Engineer: The target is a protein from plasmid pARN4 of the Sulfolobaceae, possibly a single domain of it, and the binder is a nanobody. Both are numbered sequentially along the chain.

Target: MAEVSKLLIPGVTVSKMRSGKKEIYYVYLPLRFDKYLSHGKWSVTAITDQREILIGLRSLYKHGNYFILTLPISLKQIWEQYLGKEIDLILEKAA

Starting nanobody: EVQLVESGGGLVQAGGSLRLSCAASGRTSSIYRMGWFRQAPGKERTFVARILWEFGAAYYADSVKGRFTISRDNAKNTVYLQMNSLKPEDTAIYYCAAALVISENLTYDYWGQGTQVTVSS

Modelled complex:
């Protein structure tokens, strides 16, 4: 039985950074959702105009004032298409 | 089980408007997403618009953005497609579809019988 409802987080911007030789794809989650979010594992789906992308379990961390969510590198081809663009996310807390 | 019935199709001149309806019945409380698709003669069925039922978020094919609007009426378990600025290329059978769960490939579990839209030049 899930203890947490699903959240739709609209309009997050796909970003890329380098950490050494590694590329990291990520989004910042808007502060207005902070009261519904927590550290730990979340089941994540990315939603765009033409697709739903089942990302699966991802960890949320606080970075400064924001929660961030990293996007799986195995789907790099997709994230490159959306760099600097907004996508929607559905998050559901994992038990 | 969910049953879907489309209505509102017809013949309209280019530049005109139509509003399609899709009434859902059965286990409608389980619906997660509804969509509209269309199939022109001799072509494959293509995506037009979808709406996330619980959230109301709407998504559109590029060819219809700005002209078509998908909406819902939860009390009536009905989804609408408002089609404005119609073009002859919009001529097709329009199908309503429903999905009970999120899926990577945007699969739909239930389909209606379709309603014909014909746009004359």
């Amino acid at each position: 039985m899930a203890e947490v409802s699903k959240l739709l987080i609209p309009g997050v911007t796909v970003s890329k950074m380098r950490s050494g030789k590694k590329e990291i794809y990520y989004v910042y989650l808007p502060l207005r959702f902070d009261k519904y979010l927590s550290h730990g594992k979340w089941s994540v789906t990315a939603i765009t105009d033409q697709r739903e992308i089942l990302i699966g379990l991802r960890s949320l961390y606080k970075h400064g004032n924001y929660f961030i969510l990293t996007l799986p590198i195995s789907l790099k081809q997709i994230w490159e298409q959306y760099l600097g663009k907004e996508i929607d996310l559905i998050l559901e807390k994992a038990a | 089980e969910v049953q879907l019935v489309e209505s509102g199709g017809g013949l309209v001149q280019a530049g005109g408007s139509l509003r399609l309806s899709c009434a859902a019945s059965g286990r409608t409380s389980s619906i997660y997403r509804m969509g509209w698709f269309r199939q022109a003669p001799g072509k494959e069925r293509t995506f037009v618009a979808r709406i996330l039922w619980e959230f109301g978020a709407a998504y559109y094919a590029d060819s219809v953005k700005g002209r078509f609007t998908i909406s819902r009426d939860n009390a009536k378990n009905t989804v609408y497609l408002q089609m404005n600025s119609l073009k002859p290329e919009d001529t097709a059978i329009y199908y309503c579809a429903a999905a009970l769960v999120i899926s990577e490939n945007l699969t739909y579990d239930y389909w209606g019988q379709g309603t014909q839209v014909t746009v004359s030049s």

Analyst: All the structures and outcomes here are computed predictions, and none has been tested by experiment.

Engineer: The first mutant changes tyrosine 59 to methionine, in the nanobody's CDR2. The tyrosine lies against the target's Ile47, Thr48 and Asp49 and hydrogen-bonds to Asp88. What happens?

Analyst: Computed binding goes down sharply, and the mutant cannot be placed reliably on the target. Methionine is hydrophobic but has neither the ring nor the hydroxyl, so it probably gives up both the flat packing surface and the hydrogen bond. The starting design remains the baseline.

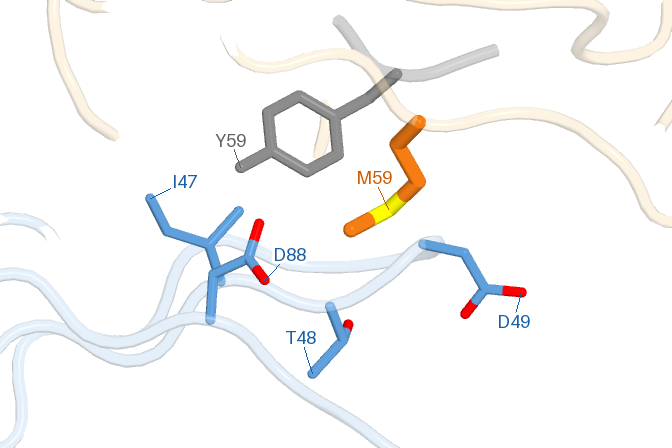
Tyrosine 59 to methionine near the target's Ile47, Thr48, Asp49 and Asp88, with the old side chain gray, the new one orange and target residues blue. In every panel, a dashed line is a polar contact in that particular model; some don't hold up in repeat predictions, and the text doesn't count them.

Engineer: What about phenylalanine 55 to histidine? That CDR2 ring rests on the target's Lys6, Leu7 and Leu8.

Analyst: The predicted effect is negative, and the binding arrangement becomes uncertain. Histidine keeps a ring, but a smaller, more polar one that likely suits this largely hydrophobic stretch less well. Phe55 stays.

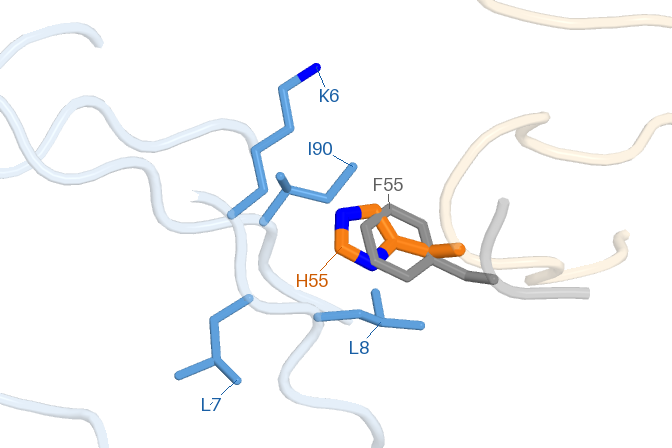
Phenylalanine 55 to histidine, beside the target's Lys6, Leu7, Leu8 and Ile90.

Engineer: And asparagine 105 to aspartate, in CDR3, where the asparagine makes no consistent contact with the target?

Analyst: That is favored by the calculation and becomes the baseline. Asp105 makes no consistent contact either, although the nanobody's Glu54 now touches the target's Lys6. The added negative charge may suit a target rich in lysine, but the local contacts don't explain the gain.

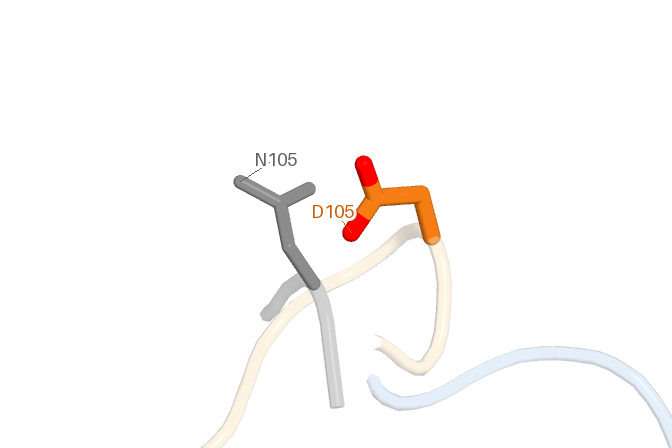
Asparagine 105 to aspartate, with no target residue near enough to be drawn.

Engineer: With Asp105 in place, consider leucine 52 to lysine. This CDR2 leucine sits against the target's Ile47.

Analyst: The calculation strongly disfavors it and finds no dependable placement. Lysine would bring a charge to a hydrophobic contact, where shedding its surrounding water is probably costly. The baseline keeps Leu52.

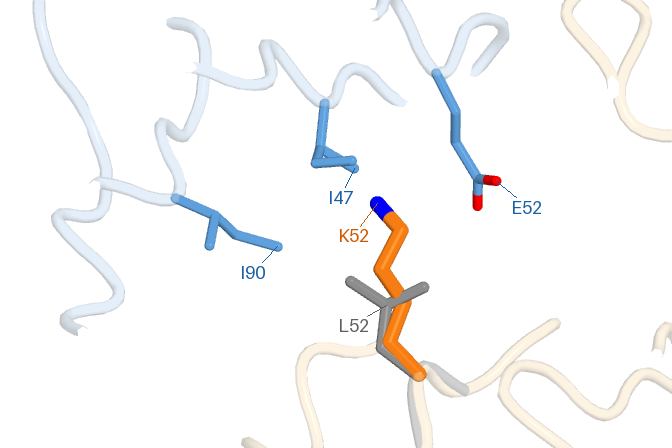
Leucine 52 to lysine, overlaid on the baseline pose, with the target's Ile47, Glu52 and Ile90.

Engineer: In CDR3, Ile102 touches the target's Glu52 and Leu54. How does isoleucine 102 to asparagine fare?

Analyst: Its predicted effect is strongly negative, with the docking left unresolved. A small polar amide is presumably a poor substitute for a branched hydrocarbon next to the target's leucine. The mutation is dropped.

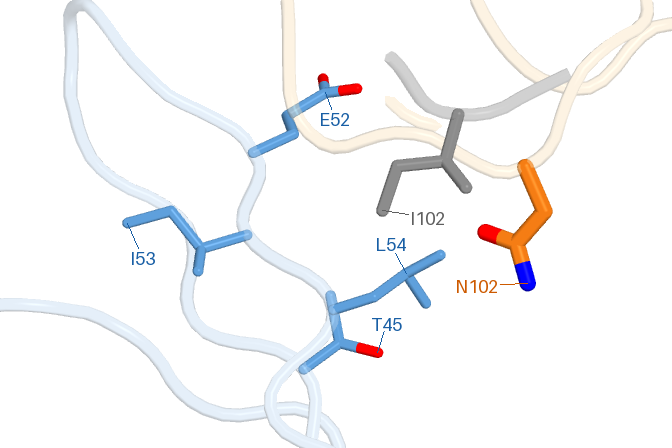
Isoleucine 102 to asparagine, superimposed on the baseline pose, near the target's Thr45, Glu52, Ile53 and Leu54.

Engineer: Next is arginine 50 to lysine, in CDR2. The arginine hydrogen-bonds to the target backbone at Thr48 and Asp49 and forms a salt bridge with the target's Glu52.

Analyst: Computed binding goes down, so Arg50 stays. Lysine keeps the salt bridge and the bond to Thr48, but merely rests against Asp49, and the nanobody's framework Lys65 loses its salt bridge to that aspartate. Charge alone seems insufficient: arginine's broad guanidinium group can donate hydrogen bonds to neighboring backbone oxygens more readily than lysine's single amine.

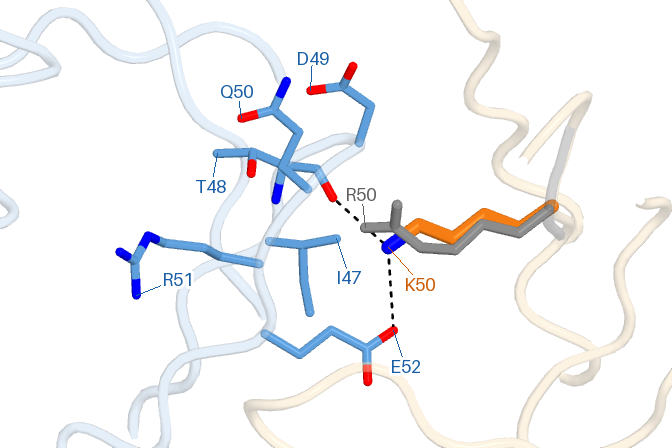
Arginine 50 to lysine, alongside the target's stretch from Ile47 to Glu52.

Engineer: What does tyrosine 59 to asparagine do? The tyrosine still covers the target's Ile47 to Asp49 and bonds to Asp88.

Analyst: There is a large drop in computed binding, and no trustworthy pose. Asparagine can donate a hydrogen bond, but is probably too short to reach Asp88 and offers Ile47 little hydrophobic surface. The baseline stands.

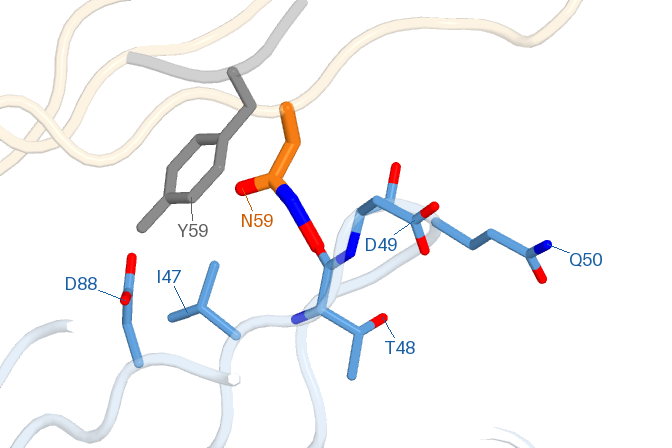
Tyrosine 59 to asparagine, with the target's Ile47, Thr48, Asp49, Gln50 and Asp88.

Engineer: In CDR1, Tyr32 leans on the target's Glu52. What about tyrosine 32 to arginine?

Analyst: It is heavily disfavored by the calculation and is set aside. The model cannot settle on a placement, even though arginine might have paired with the glutamate. The target's Ile47 and Ile90 are nearby, so the site may prefer a ring to a flexible, charged chain.

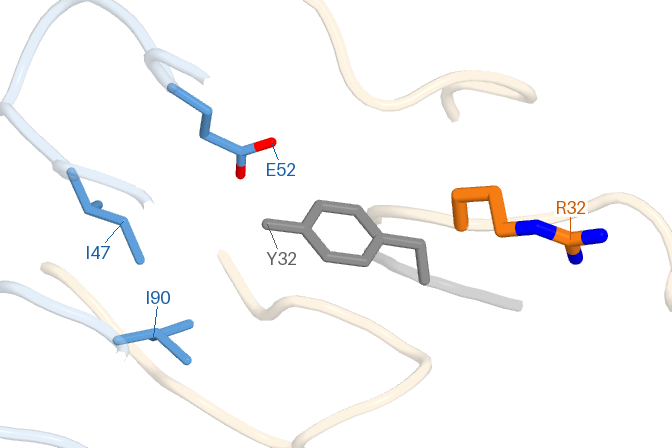
Tyrosine 32 to arginine, near the target's Ile47, Glu52 and Ile90.

Engineer: And the opposite charge against that same target glutamate, tyrosine 32 to glutamate?

Analyst: Computed binding again falls steeply, with no reliable pose, and Tyr32 stays. Repulsion from the target's Glu52 could contribute, but since both charges fare badly, losing the aromatic ring is the simpler shared explanation.

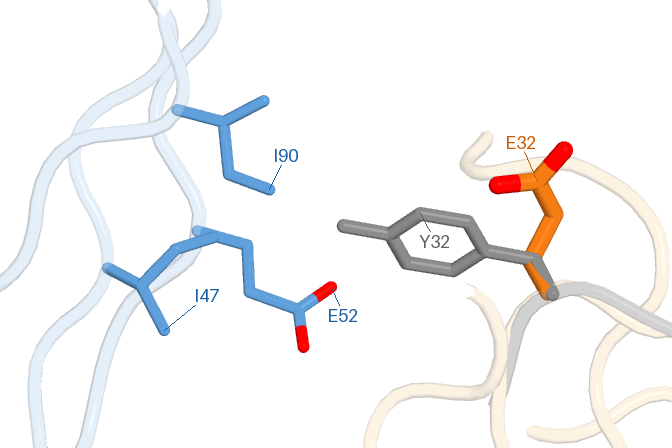
Tyrosine 32 to glutamate, laid over the baseline pose, with the target's Ile47, Glu52 and Ile90.

Engineer: Take tyrosine 59 to isoleucine, replacing the ring that meets the target's Ile47 to Asp49 and the hydroxyl that meets Asp88.

Analyst: The predicted effect is very negative, and the complex is poorly defined. As with methionine, hydrophobicity does not seem enough, and isoleucine's side chain cannot hydrogen-bond to Asp88. It is not carried forward.

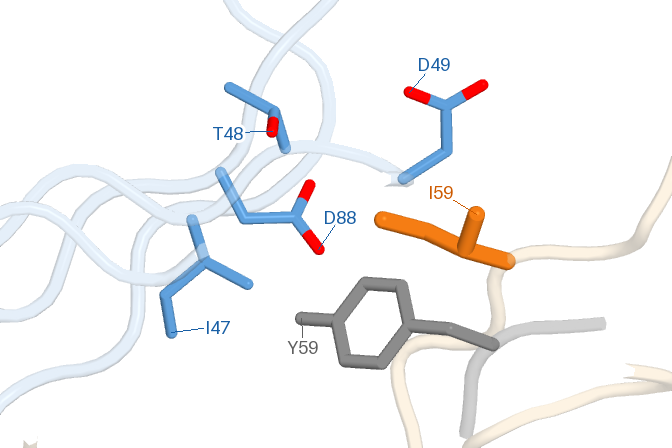
Tyrosine 59 to isoleucine, beside the target's Ile47, Thr48, Asp49 and Asp88.

Engineer: Leu106, in CDR3, lies along the target's Gln50, Arg51 and Glu52. How about leucine 106 to serine?

Analyst: The calculation disfavors it by a wide margin and gives no convincing placement. Those target residues have polar tips, but their carbon stems offer a surface that leucine can cover and serine is probably too small to reach. Leu106 is retained.

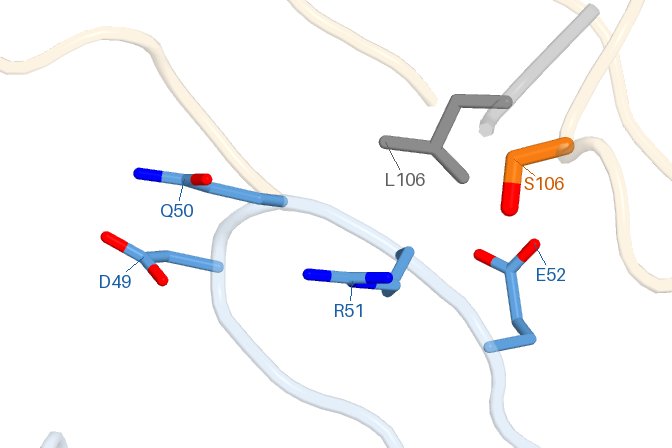
Leucine 106 to serine, with the target's Asp49, Gln50, Arg51 and Glu52.

Engineer: What happens with tyrosine 59 to glycine, which removes the side chain facing the target's Ile47, Thr48, Asp49 and Asp88?

Analyst: Computed binding goes far down, the pose is uncertain, and the baseline holds. Glycine supplies neither packing nor a side-chain hydrogen bond, and may loosen the nanobody's backbone. The substitutions here suggest that tyrosine's combination of ring and hydroxyl matters, though none separates the two.

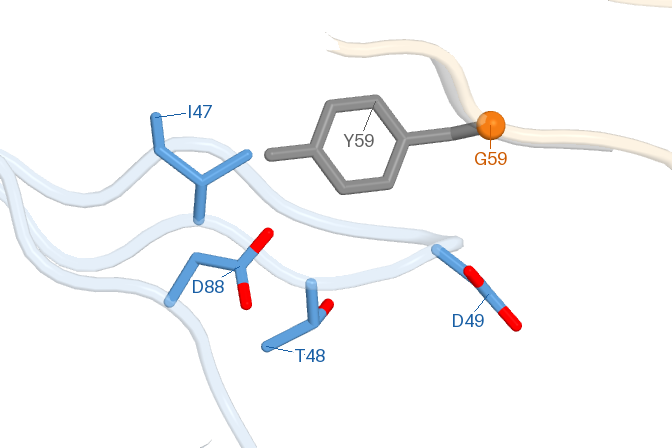
Tyrosine 59 to glycine, overlaid on the baseline pose, near the target's Ile47, Thr48, Asp49 and Asp88.

Engineer: Now tyrosine 32 to tryptophan, again at the CDR1 ring that leans on the target's Glu52.

Analyst: The predicted effect is positive, and Trp32 joins Asp105 in the baseline. It still rests on the target's Glu52, now hydrogen-bonds to it, and also reaches Ile90. The indole likely helps by combining a donor with a wider hydrophobic face, preserving the aromatic character both charged mutants lacked. Elsewhere, the nanobody's Glu104 gains a salt bridge with the target's Arg51, while its Lys65 loses the one with Asp49.

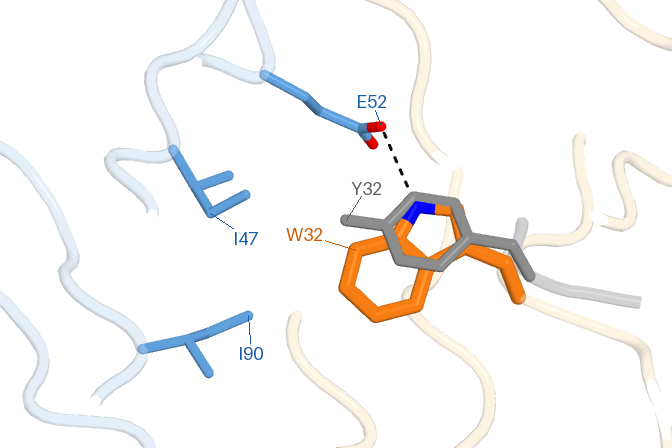
Tyrosine 32 to tryptophan, among the target's Ile47, Glu52 and Ile90.

Engineer: Then what about glutamate 104 to phenylalanine, at the CDR3 residue making that salt bridge with the target's Arg51?

Analyst: Computed binding goes up, making this the new baseline. Phe104 packs against the target's Arg51, Ile53 and Ile78. The nanobody's Asp105 takes over the salt bridge to Arg51, and its Ser103 gains a backbone hydrogen bond with the target's Glu52, although its Arg50 loses the salt bridge to that glutamate. The ring probably pays off by covering hydrophobic surface while its neighbor supplies the charge.

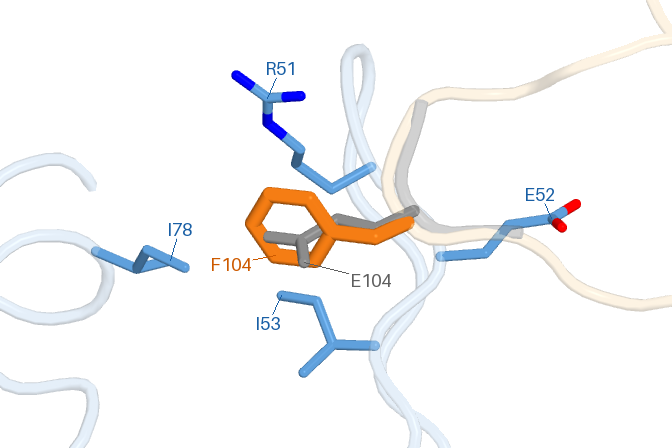
Glutamate 104 to phenylalanine, with the target's Arg51, Glu52, Ile53 and Ile78.

Engineer: From there, phenylalanine 104 to tyrosine adds a hydroxyl to the ring touching the target's Arg51, Ile53 and Ile78. Does it matter?

Analyst: The predicted effect is essentially neutral, so Phe104 stays. Tyrosine makes the same packing contacts, plus a backbone-to-backbone hydrogen bond with the target's Glu52. That bond does not involve the hydroxyl, and the shared ring appears to do the work.

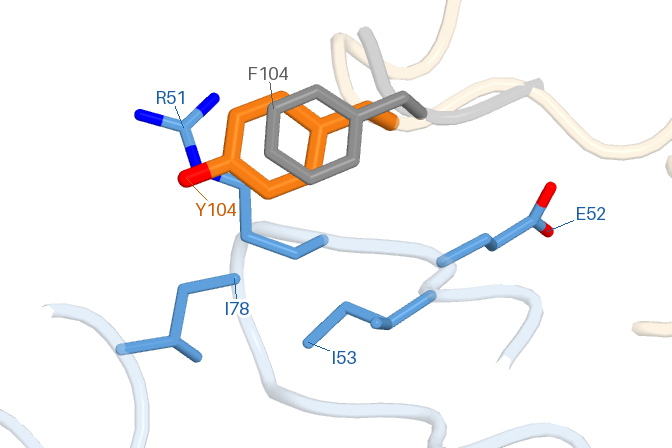
Phenylalanine 104 to tyrosine, beside the target's Arg51, Glu52, Ile53 and Ile78.

Engineer: How does leucine 52 to phenylalanine do, at the CDR2 contact with the target's Ile47?

Analyst: It is strongly disfavored by the calculation and is not kept. The ring still meets Ile47 and also touches the target's Glu52, so the contacts don't account for the loss. Taken with the lysine result, this may be a site that needs leucine's shape as well as its hydrophobicity.

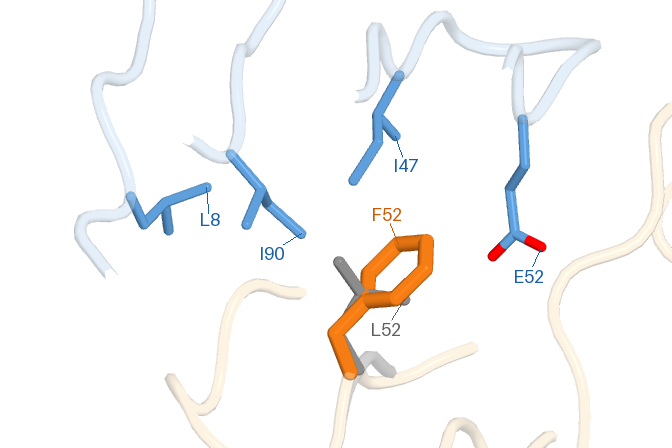
Leucine 52 to phenylalanine, near the target's Leu8, Ile47, Glu52 and Ile90.

Engineer: And leucine 106 to phenylalanine, where the leucine runs along the target's Gln50, Arg51 and Glu52?

Analyst: Computed binding drops substantially, leaving the baseline as it is. Phenylalanine keeps those contacts and adds the target's Asp49, but the nanobody's Arg50 loses its hydrogen bond to the Asp49 backbone, and its Leu52 comes away from Ile47. The bulkier ring seems to push neighboring parts of the interface out of place.

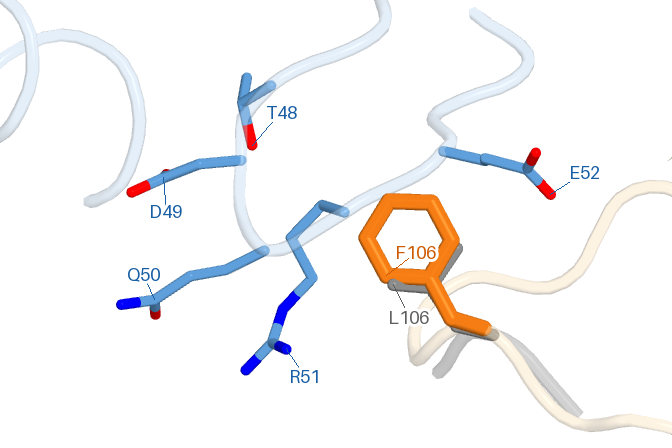
Leucine 106 to phenylalanine, alongside the target's stretch from Thr48 to Glu52.

Engineer: What about leucine 106 to aspartate, facing the same Gln50, Arg51 and Glu52 on the target?

Analyst: The predicted effect is strongly negative, with no well-defined pose, so Leu106 remains. Aspartate could in principle pair with Arg51, but it removes hydrophobic cover and brings a negative charge near the target's Asp49 and Glu52. With serine and phenylalanine also disfavored, a medium-sized nonpolar side chain looks like the best fit.

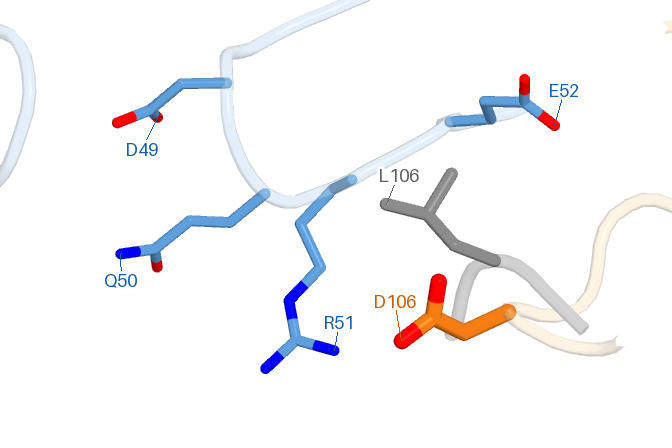
Leucine 106 to aspartate, superimposed on the baseline pose, with the target's Asp49, Gln50, Arg51 and Glu52.

Engineer: Which design comes out best overall?

Analyst: The one combining asparagine 105 to aspartate, tyrosine 32 to tryptophan and glutamate 104 to phenylalanine. Its predicted binding is far better than the starting nanobody's, though the modelled interface carries only moderate confidence.

Final nanobody: EVQLVESGGGLVQAGGSLRLSCAASGRTSSIWRMGWFRQAPGKERTFVARILWEFGAAYYADSVKGRFTISRDNAKNTVYLQMNSLKPEDTAIYYCAAALVISFDLTYDYWGQGTQVTVSS

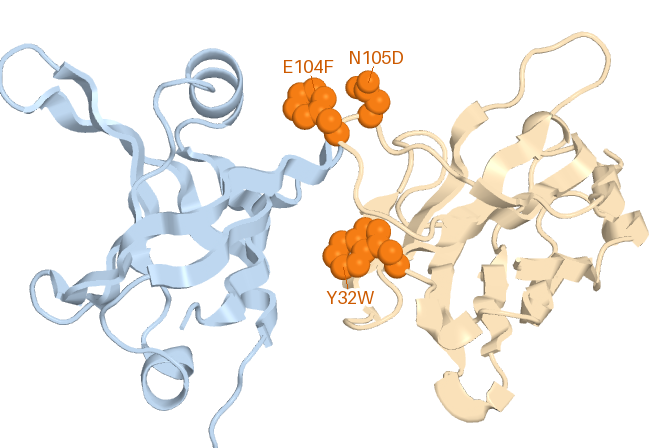
The whole final complex, with the target pale blue, the nanobody pale orange and the side chains that differ from the start as orange spheres.

Engineer: So what does this target want from a binder?

Analyst: The predictions favor a close fit around the target's Ile47 to Leu54, with aromatic rings on the surrounding hydrophobic patches. On the nanobody, that means Trp32 against the target's Glu52 and Ile90, Phe55 over Lys6 to Leu8, and Tyr59 on Ile47 with a hydrogen bond to Asp88. Position 104 takes phenylalanine or tyrosine against the target's Arg51, Ile53 and Ile78. Between the rings, the nanobody's Leu52, Ile102 and Leu106 supply branched, nonpolar packing.

The favored polar contacts are specific. The nanobody's Arg50 grips the target backbone at Thr48 and Asp49 better than lysine is predicted to. Its Asp105 pairs with the target's Arg51, and its Arg33 and Glu54, both untested by mutation, pair with the target's Glu52 and Lys6 respectively.

The calculations argue against replacing Tyr59, putting a charge at nanobody position 32, or making positions 52, 55, 102 or 106 more polar. They also disfavor enlarging Leu52 or Leu106 to phenylalanine, where touching more of the target comes with weaker predicted binding.